Biochemist: The target is an MmcQ-like protein from Bacteroidota, possibly a single domain of it. The site spans two helical stretches and their adjoining loops, and the binder is an antibody Fv.

Target: MDLCERLPYAEECFPFNEETLVYKIGGKMFALIPLEKNGIIILKHSSESIEELKESHHGISEPAYLSKNHWIQVNTKRHGLHRHIKDWVEMSYNLVVAGLPKKEQQKYLA

Starting design: VH: QVQLQESGPGLVAPSQSLSITCTVSGFSLTVYAVNWVRQPPGKGLEWLGMIASFGSTYYNSALKSRLSISKDNSKSQVFLKMNSLHTDDTARYYCAREYNEALDYWGQGTTLTVSS VL: DIVLTQSPASLSASVGETVTITCRASGNVYNELAWYQQKQGKSPQLLVYSASSLLDGVPSRFSGSGSGTQYSLKINSLQPEDFGSYYCQHAYSDVSTFGGGTKLEIK

Structural biologist: All structures and outcomes here are computed, with none measured by experiment. Numbering is sequential along each chain, and binder residues are marked VH or VL. Each round is compared with the baseline, the best design so far, and only improvements carry forward.

Biochemist: With VH asparagine 100 to leucine, is binding tightened or loosened?

Structural biologist: Loosened, by the look of the prediction. In CDR-H3, VH Asn100 hydrogen-bonds to the backbones of target Ser56 and His58. Leucine keeps the first bond and lies against both residues and target His57, but loses the second. Neighbouring VH Glu101 also loses its salt bridge to target Arg78, so the bulkier side chain may unsettle the loop.

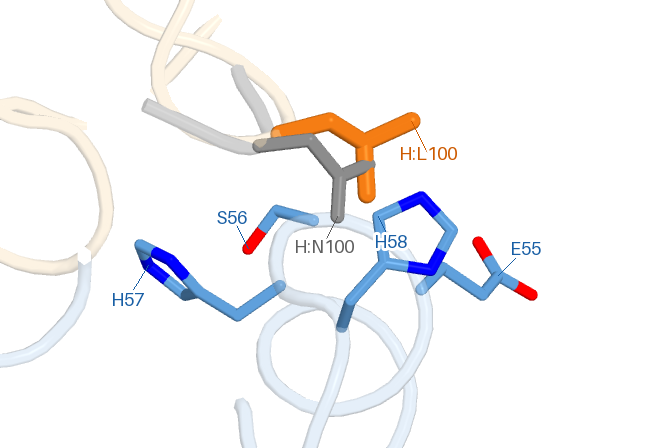
VH asparagine 100 to leucine, with the old side chain gray, the new one orange, and target Ser56, His57 and His58 blue. These views use one predicted model apiece and draw its polar contacts as dashes; the text follows the consensus of the predictions, so the two can differ.

Biochemist: How would VH alanine 33 to arginine, with VL serine 53 to threonine, change the interaction?

Structural biologist: It would weaken it greatly, as modelled. VH Ala33 in CDR-H1 only grazes target His84, as VL Ser53 in CDR-L2 does target His58. The variant has no reliably predicted position on the target. Arginine may be too large here, but neither substitution is tested alone.

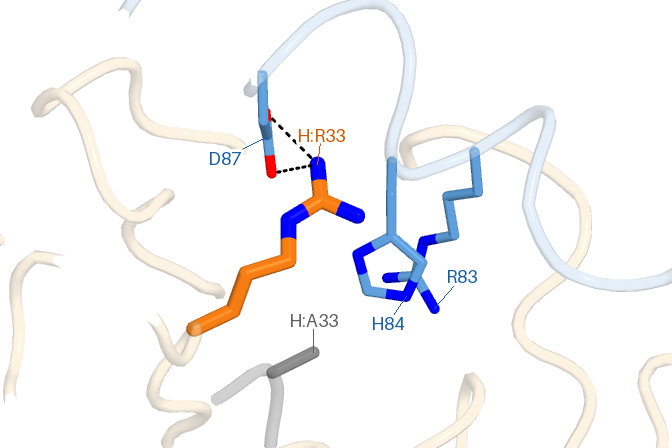
VH alanine 33 to arginine, near target Arg83, His84 and Asp87.

Biochemist: What happens to binding with VH serine 53 to aspartate and VH asparagine 100 to glycine?

Structural biologist: It is predicted to fall sharply, and no convincing complex emerges. VH Ser53 in CDR-H2 sits just within reach of target Asp87 and Trp88, so aspartate could meet a like charge. Glycine could make CDR-H3 too flexible to hold its bonds to the target backbone. Either might be responsible.

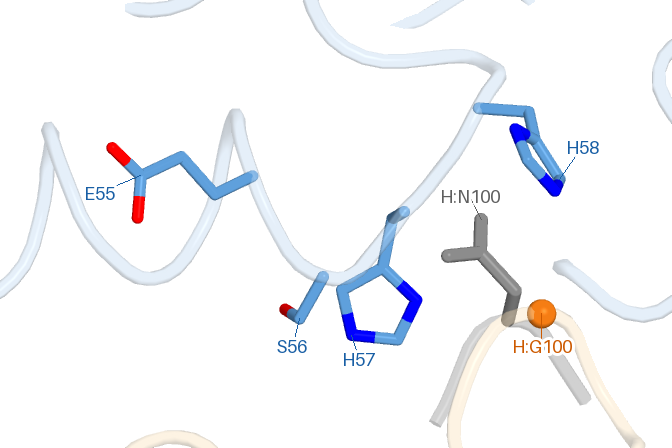
VH asparagine 100 to glycine, beside target Ser56, His57 and His58.

Biochemist: Do VH glutamate 101 to tyrosine and VL glutamate 32 to lysine tighten or loosen binding?

Structural biologist: They loosen it severely in the prediction, leaving the Fv's placement uncertain. Both glutamates, in CDR-H3 and CDR-L1, form salt bridges with target Arg78. Removing two negative charges and adding a positive one probably makes that arginine hard to accommodate.

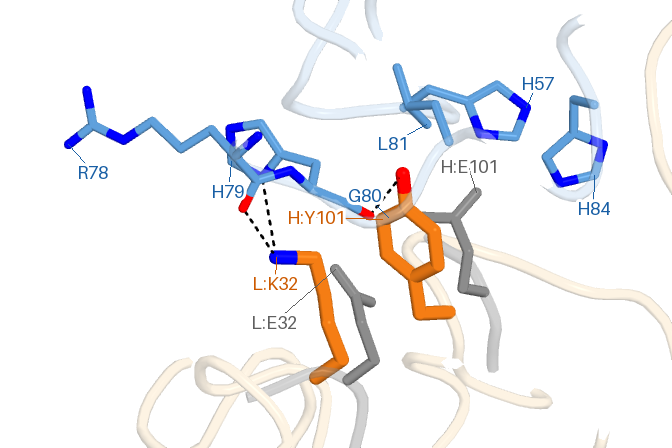
VH glutamate 101 to tyrosine and VL glutamate 32 to lysine, around target His57, Arg78 and Gly80.

Biochemist: How would VH alanine 52 to asparagine, plus VL tyrosine 92 to valine, affect the interaction?

Structural biologist: The pair is predicted to strengthen it, and both enter the baseline. In CDR-H2, VH Ala52 simply rests against target Asp87, whereas asparagine hydrogen-bonds to it and to the backbone of target Arg83. In CDR-L3, valine gives up tyrosine's packing against target His79 but keeps the backbone bond to target His82. The amide, able to donate and accept hydrogen bonds, is a plausible contributor, though the two effects can't be separated.

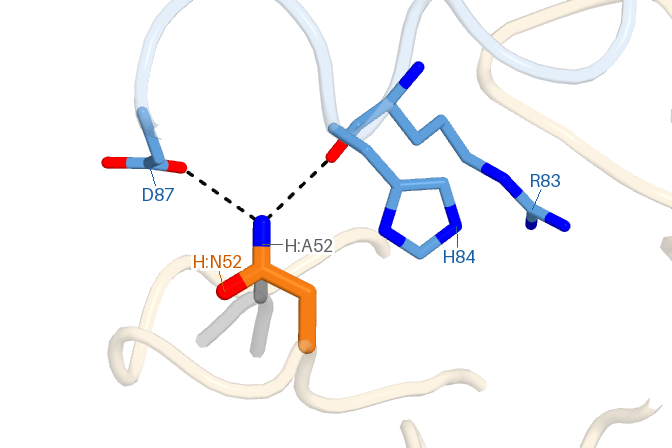
VH alanine 52 to asparagine, with target Arg83, His84 and Asp87.

Biochemist: What happens in the VH phenylalanine 27 to histidine variant?

Structural biologist: Predicted binding stays put, and so does the baseline. Either ring at this CDR-H1 position only brushes target Glu52, so there seems little to gain or lose.

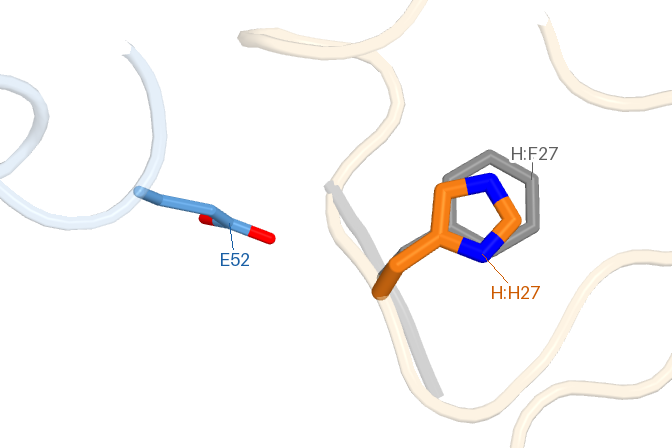
VH phenylalanine 27 to histidine, near target Glu52.

Biochemist: With VH asparagine 100 to glutamate, is binding tighter or looser?

Structural biologist: Looser, according to the model. Glutamate keeps asparagine's contacts and even adds a salt bridge to target Arg78. Elsewhere, VL Tyr49 leaves target His58, and VH Ser28 loses its backbone bond to target Glu52. As with leucine, a larger residue may cost more in its surroundings than it gains locally.

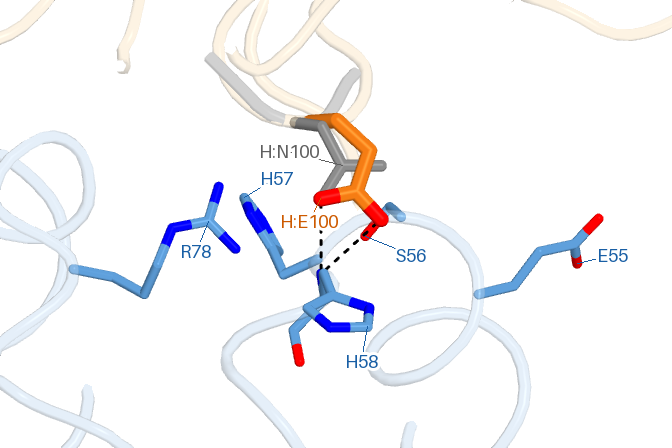
VH asparagine 100 to glutamate, with target Ser56, His57, His58 and Arg78.

Biochemist: How would VH valine 31 to histidine and VH serine 56 to lysine change things?

Structural biologist: They likely wouldn't change predicted binding, so neither is kept. In CDR-H1, histidine trades packing against target Leu53 for a hydrogen bond to target Ser49. In CDR-H2, lysine loses serine's bond to target Asp87 and brings a like charge near target Lys86. Gains and losses may cancel.

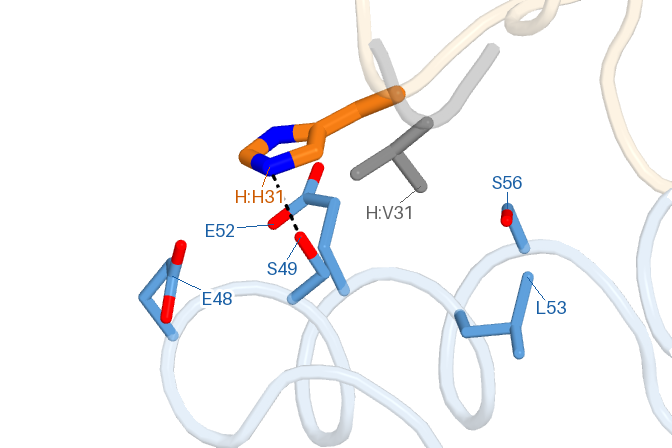
VH valine 31 to histidine, beside target Ser49, Glu52 and Leu53.

Biochemist: What becomes of binding with VH asparagine 52 to aspartate and VL tyrosine 30 to phenylalanine?

Structural biologist: It is expected to drop steeply, with no dependable bound structure. Aspartate would put a negative charge where the amide bonds to target Asp87, which suggests repulsion. But VL Tyr30 in CDR-L1 lies against target His79, and losing its hydroxyl could also matter.

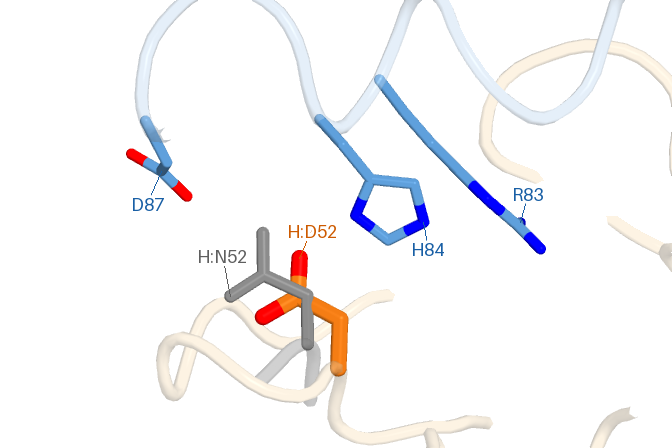
VH asparagine 52 to aspartate, near target Arg83, His84 and Asp87.

Biochemist: Does VL valine 92 to glutamate tighten or loosen binding?

Structural biologist: Seemingly neither, as computed, so valine stays. The backbone bond to target His82 goes, and glutamate merely skirts target His79 and Gly80. Some CDR-H1 contacts go too, so the contacts don't explain why the outcome holds steady.

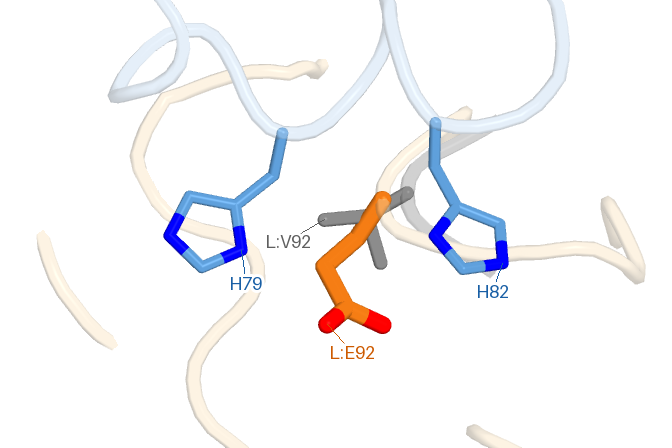
VL valine 92 to glutamate, with target His79 and His82.

Biochemist: How would VL glutamate 32 to tryptophan alter the interaction?

Structural biologist: It would weaken it, the prediction says. The indole settles against target Lys77, Gly80 and Leu81, but the salt bridge to target Arg78 disappears, along with some CDR-H1 contacts. Added bulk seems a poor exchange for a polar partner to this target loop.

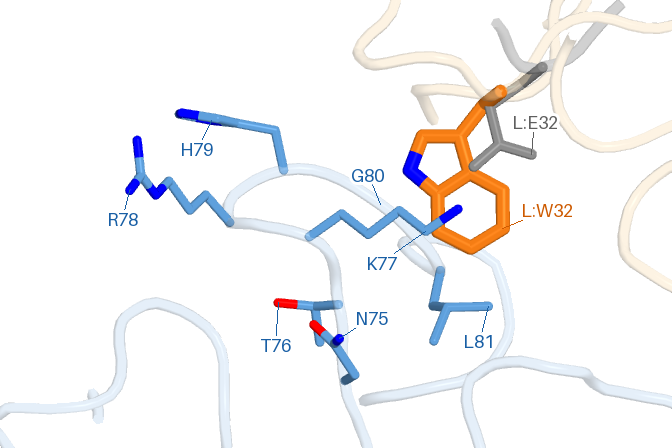
VL glutamate 32 to tryptophan, beside target Lys77, Arg78, Gly80 and Leu81.

Biochemist: What happens to binding with VH methionine 50 to tyrosine?

Structural biologist: It goes down a long way in the model. Both side chains pack against target Arg83 from CDR-H2, but with tyrosine, VH Tyr58 loses its own contact with that arginine. The backbone bond from VL Ser93 also shifts from target His82 to Arg83. A rigid ring may crowd a space that flexible methionine fits.

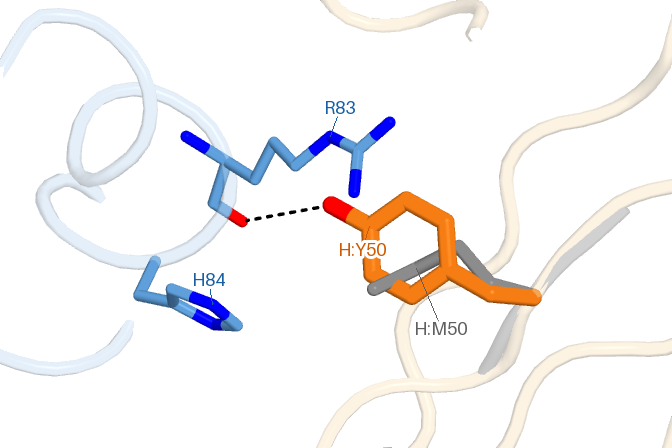
VH methionine 50 to tyrosine, with target Arg83 and His84.

Biochemist: With VL serine 96 to threonine, is binding tightened or loosened?

Structural biologist: Tightened, in the prediction, and threonine joins the baseline. Serine in CDR-L3 hardly reaches target Arg83, while threonine hydrogen-bonds to it. VL Glu32 also gains packing against target His79. Since serine and threonine both have a hydroxyl, the added methyl may help by holding it in a useful orientation.

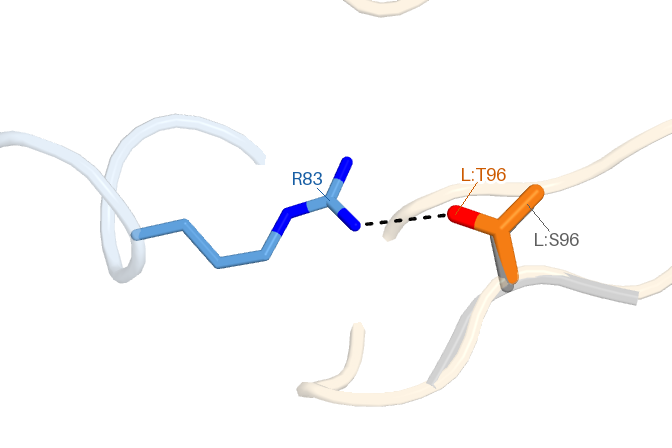
VL serine 96 to threonine, beside target Arg83.

Biochemist: How would VH phenylalanine 27 to leucine change the interaction?

Structural biologist: No real change is expected, and phenylalanine stays. Its glancing contact with target Glu52 gives way to no consistent contact, and VH Ser28 loses its backbone bond to that glutamate. Together with the histidine result, this suggests a tolerant, peripheral position.

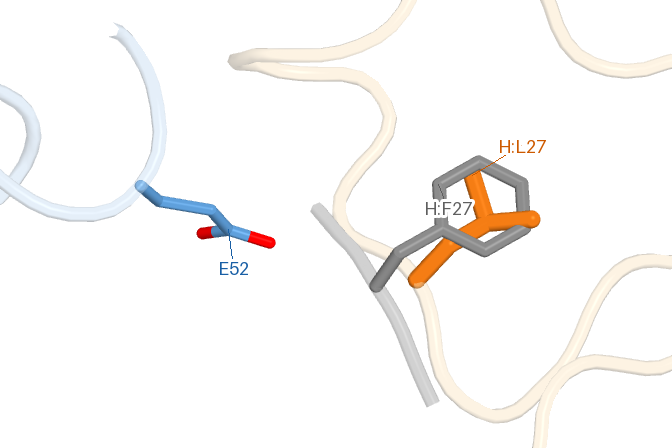
VH phenylalanine 27 to leucine, near target Glu52.

Biochemist: What happens in the VH glutamate 101 to leucine variant?

Structural biologist: Predicted binding plunges. Glutamate hydrogen-bonds to target His57 and pairs with target Arg78, whereas leucine retains only the packing against target Gly80. VL Glu32 also loses the bonds it now makes to the backbones of target His79 and Gly80. The carboxylate appears to support a polar network across both chains.

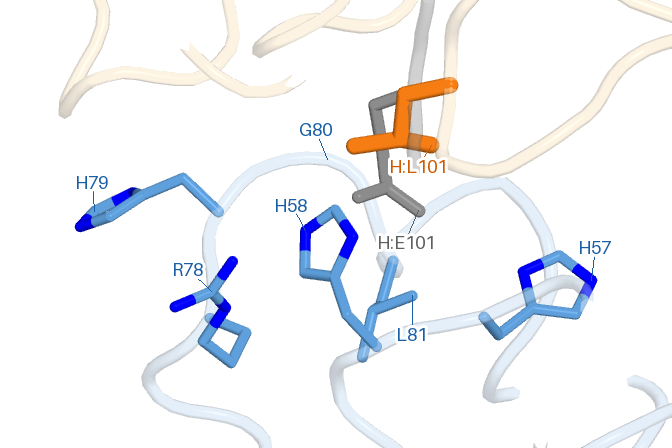
VH glutamate 101 to leucine, with target His57, Arg78 and Gly80.

Biochemist: And does VH glutamate 101 to threonine tighten or loosen it?

Structural biologist: It loosens it greatly, as modelled. Threonine also keeps only the contact with target Gly80. Polarity alone seems insufficient, presumably because a short, neutral side chain lacks the reach and charge to engage target His57 and Arg78.

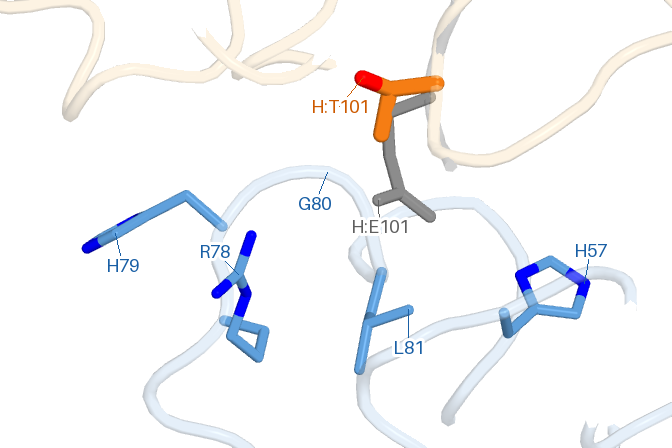
VH glutamate 101 to threonine, near target His57, Arg78 and Gly80.

Biochemist: How would VH tyrosine 32 to tryptophan change the interaction?

Structural biologist: It is predicted to strengthen it, so tryptophan enters the baseline. Tyrosine in CDR-H1 lies against target Glu52 and Ser56. Tryptophan keeps both contacts, extends to target Glu55 and hydrogen-bonds to target Glu52. The indole probably suits this acidic helix by combining a broad surface with an NH donor.

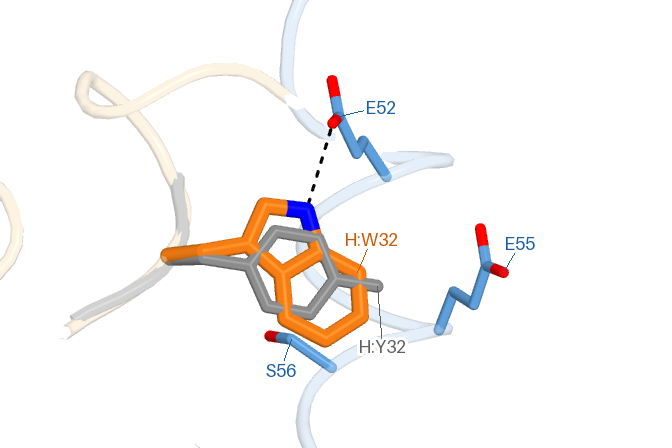
VH tyrosine 32 to tryptophan, beside target Glu52, Glu55 and Ser56.

Biochemist: What happens to binding with VH asparagine 52 to arginine?

Structural biologist: It falls heavily in the prediction. Arginine keeps the bond to target Arg83's backbone, packs against target His84 and forms a salt bridge with target Asp87, so its own contacts don't explain the drop. Across the interface, VL Glu32 loses its hold on target His79 while regaining a salt bridge to target Arg78. The long side chain may shift how the whole Fv sits.

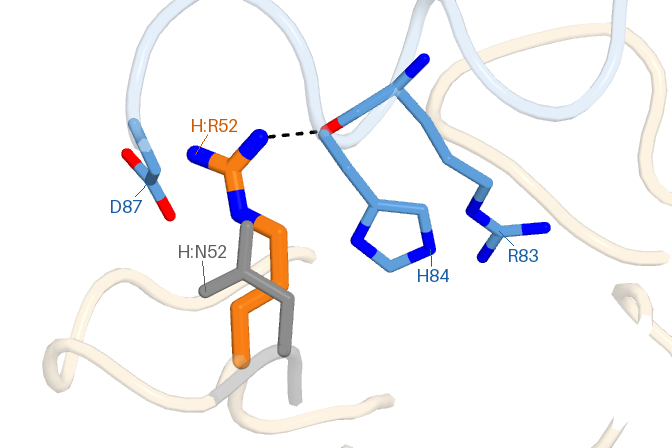
VH asparagine 52 to arginine, with target Arg83, His84 and Asp87.

Biochemist: Which design comes out best overall?

Structural biologist: The one combining VH alanine 52 to asparagine, VH tyrosine 32 to tryptophan, VL tyrosine 92 to valine and VL serine 96 to threonine. Its interface is confidently modelled, and its predicted binding is far better than the starting design's.

Final design: VH: QVQLQESGPGLVAPSQSLSITCTVSGFSLTVWAVNWVRQPPGKGLEWLGMINSFGSTYYNSALKSRLSISKDNSKSQVFLKMNSLHTDDTARYYCAREYNEALDYWGQGTTLTVSS VL: DIVLTQSPASLSASVGETVTITCRASGNVYNELAWYQQKQGKSPQLLVYSASSLLDGVPSRFSGSGSGTQYSLKINSLQPEDFGSYYCQHAVSDVTTFGGGTKLEIK

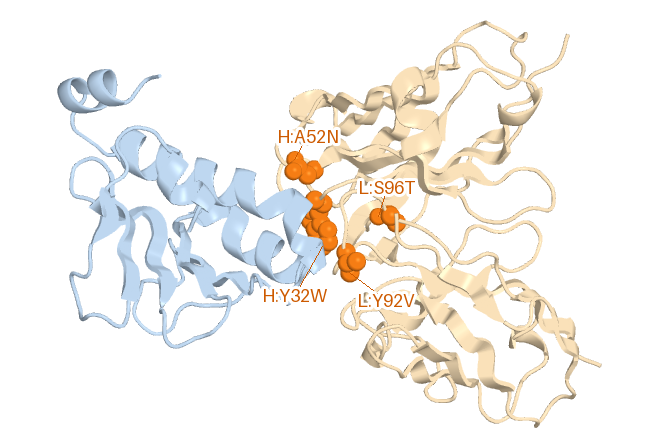
The whole final complex, with the target pale blue, the binder pale orange and the side chains that differ from the start as orange spheres.

Biochemist: So what does this target want from a binder?

Structural biologist: The predictions favor well-fitted partners for its charged residues. Target Arg78 and its neighbours want glutamate at VH 101 and, less critically, at VL 32. Around target Arg83 and Asp87, the preference is for flexible VH Met50, the hydroxyl of VL Thr96 and a compact, neutral amide at VH Asn52, though that arrives together with VL Val92. The helix bearing target Glu52 suits a broad aromatic donor, VH Trp32, and the backbone around target His58 suits small, polar VH Asn100.

VH 27 and VL 92 look more forgiving. The predictions argue against removing the charge at VH 101, enlarging VH 100, or putting bulky residues at VH 50, VH 52 or VL 32. Even a new salt bridge can accompany weaker predicted binding when established contacts around it are lost.